Q: The target is regulator of nucleoside diphosphate kinase, from Roseobacteraceae: MTPVVAPRKVTKRRPRVVLSESGLEHLEALVEAAYSRNPDLADLLVDELGRARVVPDRKLPSNVIALGRTVIYRDESTGQEKTVVPVLPEEADIGRGMISVMTPIGIALIGLSEGASFHWETRDGERRLLTVLKVILPGTEGALE

The starting binder is an antibody Fv: VH: QVQLVQSGAEVKKPGSSVKVSCKASGGSISKLAISWVRQAPGQGLEWMGWINAFFGKTNYAQKFQGRVIITADESSNTAYMELNSLKSEDTAVYYCAKDLFAFAARSSGYGGSPFDIWGQGTMVTVSS VL: DIVLTQTPLSLPVSLGDQASISCRSSQSLLDKDDLNQLHWYLQKPGQSPKLLIYKADERYSGVPDRFSGSGSGTDFTLKISRVEAEDLGVYFCSQGLPNAPPTFGAGTKLELK

What is the site like?

A: Numbering sequentially along each chain, the target has a hydrophobic patch including Val31, Tyr35 and Val46, with acidic Glu28, Glu32 and Asp47 nearby. Heavy-chain phenylalanines cover that patch. The light chain meets target Arg13, Arg14, Arg16, Arg51 and Arg53, along with Asp47 and some exposed backbone. All structures and outcomes here are computed predictions about the interface, not measurements.

Q: What's the likely effect of light-chain Asp34Gly?

A: Likely a loss in binding relative to the start. This CDR-L1 aspartate forms a salt bridge with target Arg13. Glycine removes the charge and may loosen the loop, though the mutant has no reliable pose to confirm either explanation.

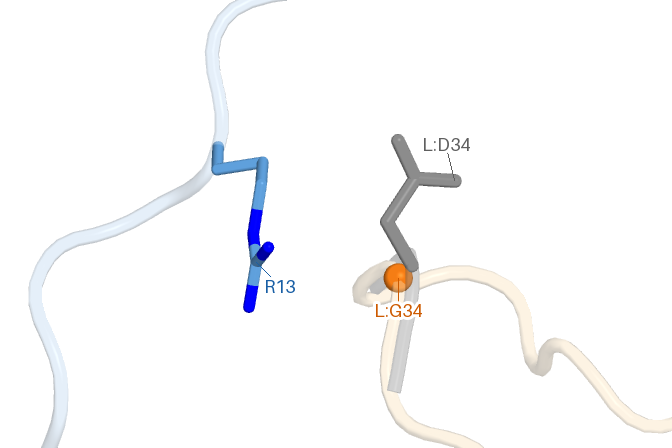
Light-chain Asp34Gly near target Arg13, with the old side chain gray, the new one orange and target residues blue. Throughout, dashed lines are the polar contacts of just the one model drawn; the description keeps to bonds found in a majority of the models.

Q: Heavy-chain Phe103Tyr would impair recognition of the target. True?

A: True, recognition is predicted to suffer. In CDR-H3, Phe103 rests against target Glu28, Val31 and Val46. An added hydroxyl may be costly to bury beside the valines, but that is an inference, since the mutant cannot be placed with confidence.

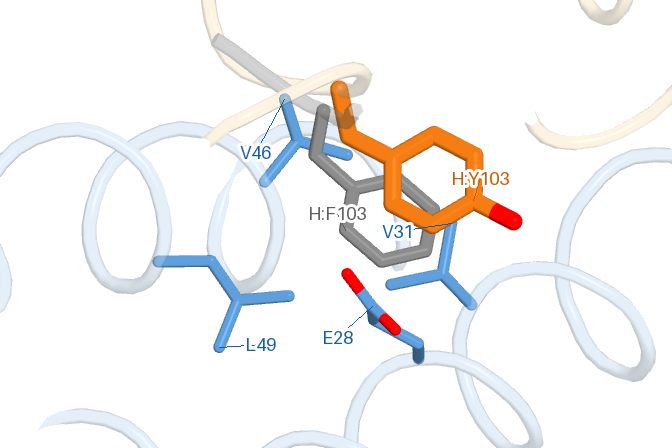
Heavy-chain Phe103Tyr with target Glu28, Val31, Val46 and Leu49.

Q: Gain, loss or no change from heavy-chain Phe55Trp?

A: A predicted loss. This CDR-H2 phenylalanine lies against target Tyr35. Tryptophan is also aromatic but may be too bulky here; the mutant's position is too uncertain to tell.

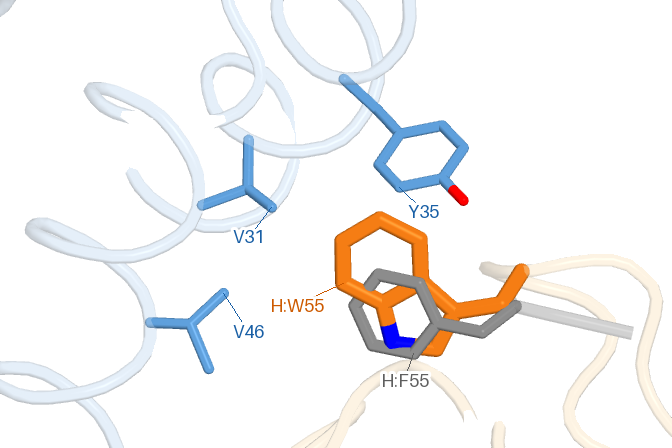
Heavy-chain Phe55Trp with target Val31, Tyr35 and Val46.

Q: Up, down or flat: binding after light-chain Tyr54Ile?

A: Down, as modelled. This framework tyrosine hydrogen-bonds to the backbone of target Val54, which an isoleucine side chain cannot do. That may explain the decline, although no dependable pose emerges. The starting antibody remains the best design so far.

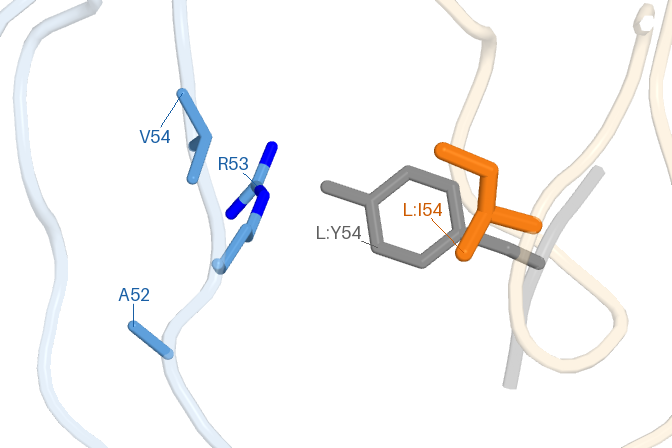
Light-chain Tyr54Ile beside target Ala52, Arg53 and Val54.

Q: How would you classify the effect of heavy-chain Lys31Ile on affinity: enhancing, neutral or detrimental?

A: Enhancing, by a large predicted margin. The CDR-H1 lysine both lies against target Glu32 and forms a salt bridge with it, while isoleucine keeps only the packing. Elsewhere, heavy-chain Arg106 gains a salt bridge with target Asp47, and heavy-chain Ala104 loses touch with target Gly50. The benefit may therefore come partly from CDR-H3 settling differently. This mutant becomes the best design so far, and Ile31 is carried forward.

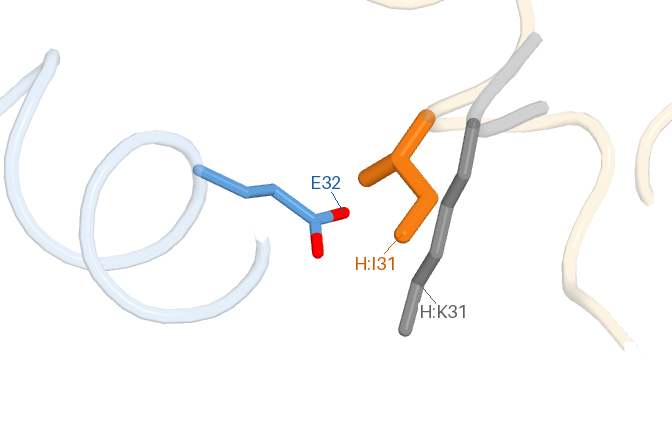
Heavy-chain Lys31Ile beside target Glu32.

Q: Would adding heavy-chain Phe101Trp make a stronger or a weaker candidate for binding?

A: Much weaker, the prediction suggests. Phe101 in CDR-H3 nestles against target Leu24, Ala52 and Val54. Tryptophan keeps Leu24 but trades the others for Leu49 and Gly50, hydrogen-bonding to the Leu49 backbone. The new bond apparently cannot make up for the smaller ring's hydrophobic fit.

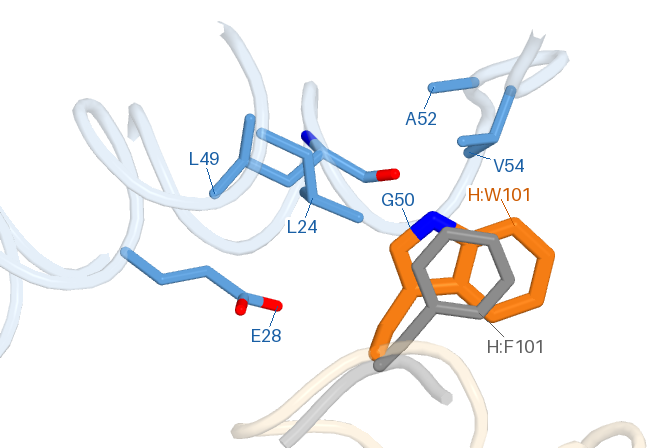
Heavy-chain Phe101Trp with target Leu24, Leu49, Gly50, Ala52 and Val54.

Q: What's the likely effect of heavy-chain Phe103Val?

A: Likely a loss in binding. In the best design so far, Phe103 touches target Glu28, Val31, Glu32 and Val46. Valine gives up Glu32, reaches Leu49 and hydrogen-bonds to Glu28 through its own backbone. Meanwhile, heavy-chain Arg106 loses its contact with target Val46 and its salt bridge with Asp47. Since tyrosine also fares worse, the position seems to prefer an unadorned aromatic ring.

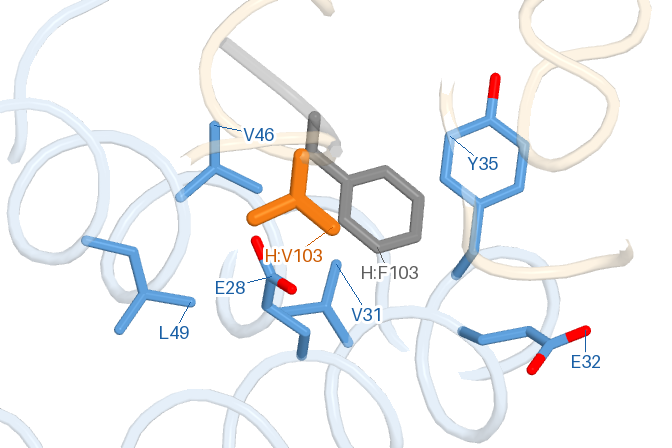
Heavy-chain Phe103Val with target Glu28, Val31, Glu32, Val46 and Leu49.

Q: Light-chain Asp33Tyr would impair recognition of the target. True?

A: True, and the predicted impairment is large. In the best design so far, this CDR-L1 aspartate sits against target Arg51. Tyrosine retains that contact, adds Gly50 and hydrogen-bonds to Asp47. However, heavy-chain Arg106 again parts from target Val46 and Asp47, so the local gains may come at the expense of a more valuable interaction.

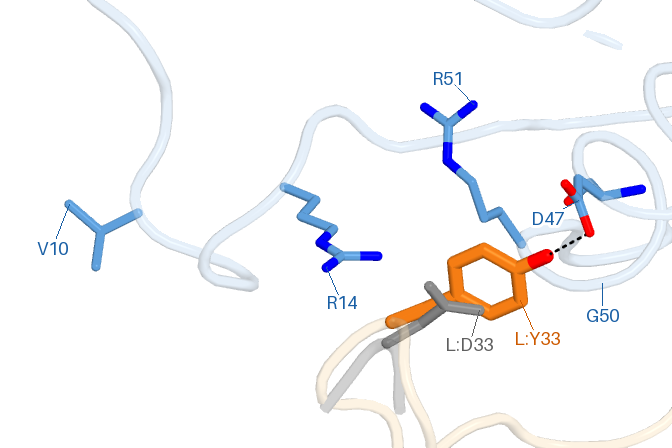
Light-chain Asp33Tyr with target Asp47, Gly50 and Arg51.

Q: Gain, loss or no change from heavy-chain Leu100Gly?

A: A large computed loss. This CDR-H3 leucine only grazes target Leu24 and Glu28, and glycine makes no lasting contact. Yet the binder shifts, separating light-chain Leu35 from target Arg51, light-chain Lys55 from the target Gly50 backbone, and light-chain Glu58 from target Arg16. Leucine may support the loop shape that positions both chains.

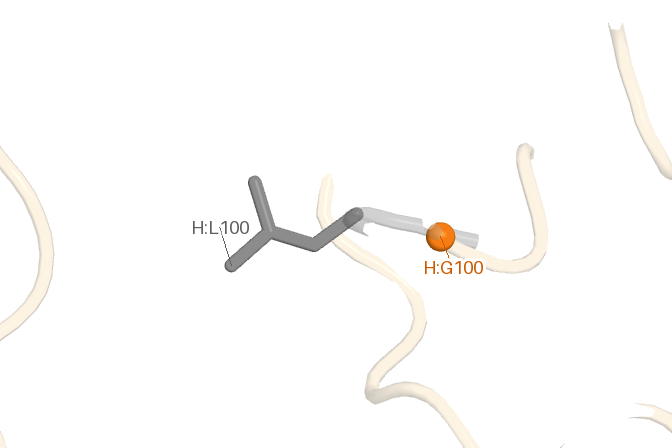
Heavy-chain Leu100Gly, with the old binder laid onto the new pose.

Q: Up, down or flat: binding after heavy-chain Ile31Asn?

A: Down, in the prediction. Asparagine replaces isoleucine's packing against target Glu32 with a hydrogen bond. Both lysine and asparagine offer that glutamate a polar partner and both trail isoleucine, suggesting that a nonpolar side chain suits this position better. Ile31 stays.

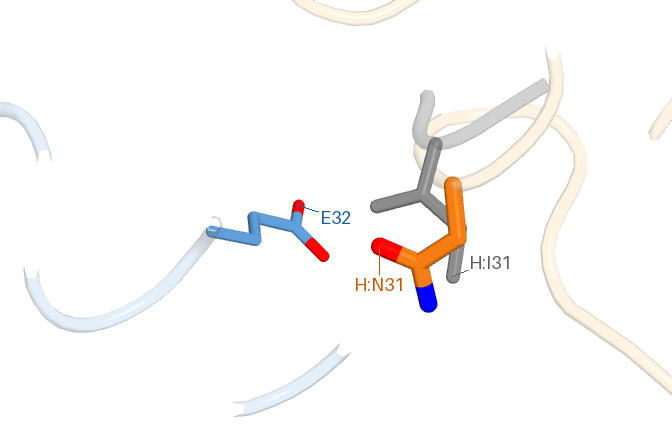
Heavy-chain Ile31Asn beside target Glu32.

Q: Is light-chain Asp33Lys enhancing, neutral or detrimental for affinity?

A: Predicted to be strongly detrimental. The substitution puts a positive charge where aspartate meets target Arg51. Repulsion is plausible, but there is no trustworthy pose to check. Taken with the tyrosine result, it suggests that a short acidic side chain fits better here.

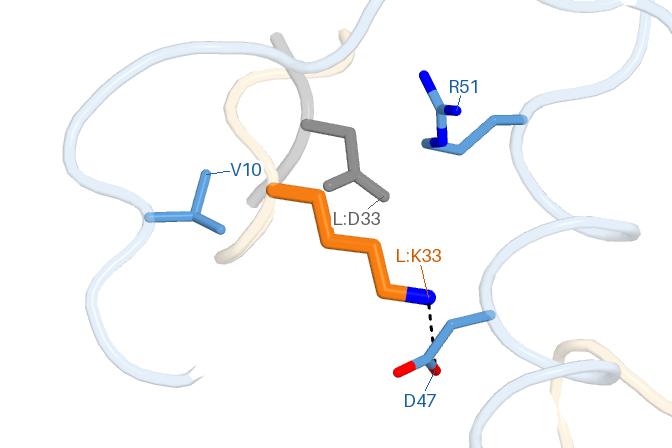
Light-chain Asp33Lys with target Val10, Asp47 and Arg51.

Q: Would the heavy-chain Leu32Lys mutant be a stronger or a weaker candidate for binding?

A: Stronger, it seems from the prediction. This CDR-H1 leucine has no consistent target contact, whereas lysine forms a salt bridge with target Glu32. Heavy-chain Ile31 stops touching that glutamate, but the charge pairing appears worth the trade. The best design so far now carries heavy-chain Lys31Ile/Leu32Lys.

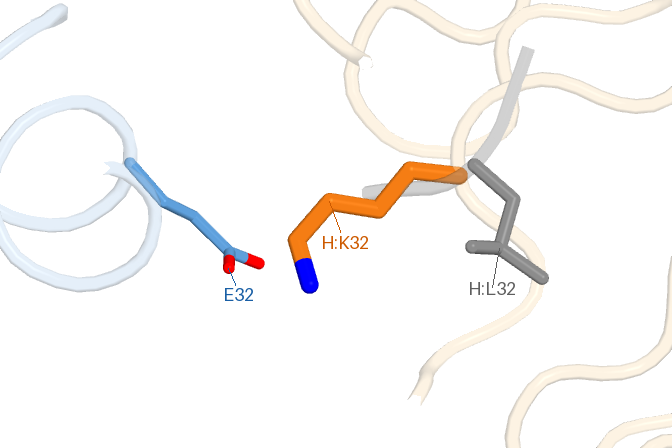
Heavy-chain Leu32Lys beside target Glu32.

Q: What's the likely effect of heavy-chain Leu100Val?

A: Likely a large loss in binding. Valine brushes target Leu24 and Glu28 just as leucine does, so the contacts don't explain it. With glycine also faring badly, leucine's particular shape may matter within the antibody.

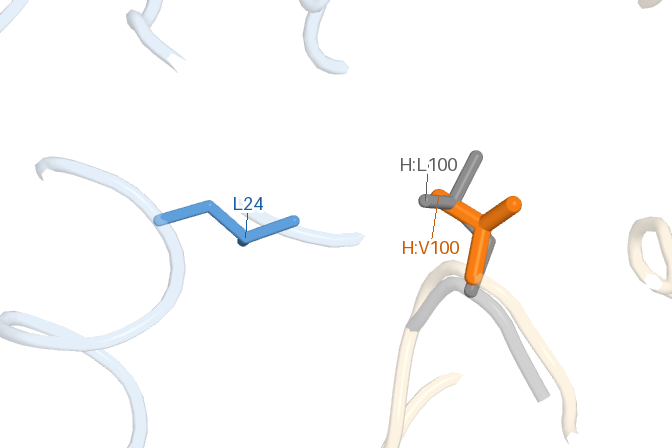
Heavy-chain Leu100Val near target Leu24.

Q: Light-chain Leu35Phe would impair recognition of the target. True?

A: Not true; predicted recognition stays about steady. This CDR-L1 leucine lies against target Arg16 and Arg51, and phenylalanine keeps only Arg51. Light-chain Asp33 also loses target Arg51, while heavy-chain Ile29 picks up target Glu25. These changes may roughly cancel, and Leu35 is retained.

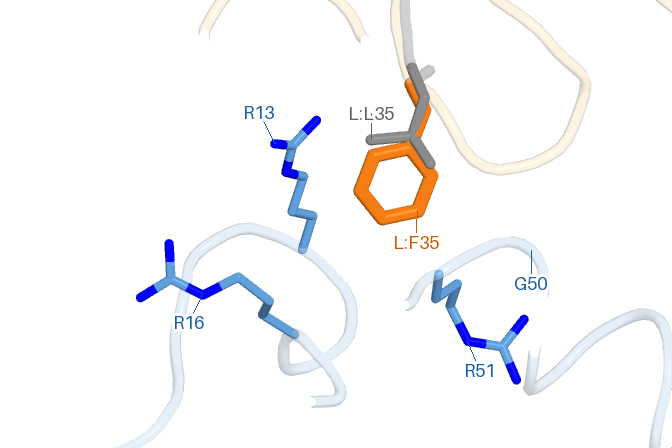
Light-chain Leu35Phe with target Arg13, Arg16, Gly50 and Arg51.

Q: Which design is best overall?

A: Heavy-chain Lys31Ile/Leu32Lys, which has a confidently modelled interface and is predicted to be far better than the start. Its sequence is: VH: QVQLVQSGAEVKKPGSSVKVSCKASGGSISIKAISWVRQAPGQGLEWMGWINAFFGKTNYAQKFQGRVIITADESSNTAYMELNSLKSEDTAVYYCAKDLFAFAARSSGYGGSPFDIWGQGTMVTVSS VL: DIVLTQTPLSLPVSLGDQASISCRSSQSLLDKDDLNQLHWYLQKPGQSPKLLIYKADERYSGVPDRFSGSGSGTDFTLKISRVEAEDLGVYFCSQGLPNAPPTFGAGTKLELK

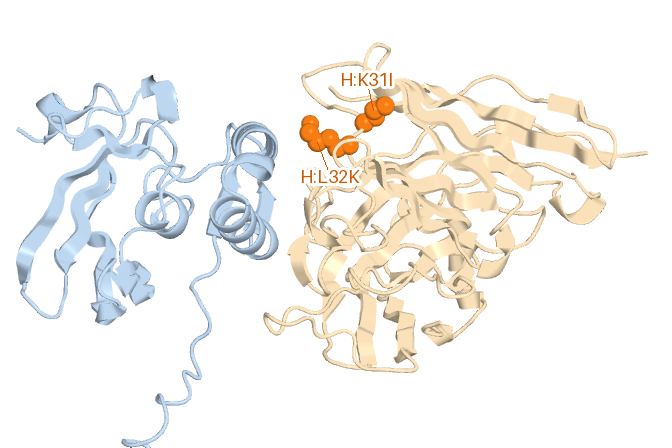
The whole final complex, with the target pale blue, the binder pale orange and the heavy-chain Lys31Ile/Leu32Lys side chains as orange spheres.

Q: What does this target want from a binder?

A: The predictions favor phenylalanines on its hydrophobic surface: heavy-chain Phe101 against target Leu24 and Val54, heavy-chain Phe103 against target Val31 and Val46, and heavy-chain Phe54 and Phe55 against target Tyr35. They also favor well-placed positive charges, with heavy-chain Lys32 meeting target Glu32 and isoleucine preceding it at position 31. Heavy-chain Arg106 pairs with target Asp43 and Asp47, though neither it nor Phe54 is tested directly.

On the light chain, they favor Asp33 beside target Arg51 and Tyr54 bonding to the target backbone, while position 35 accepts leucine or phenylalanine. Light-chain Lys32, Lys55 and Glu58, all unvaried, add polar contacts with target Asp47, Gly50 and Arg16, respectively.

The predictions argue against resizing the tested phenylalanines, shortening heavy-chain Leu100 or, at least in the starting design, removing the side chain of light-chain Asp34. They also caution against accepting a new hydrogen bond at the cost of existing packing or the heavy-chain Arg106 salt bridge with target Asp47.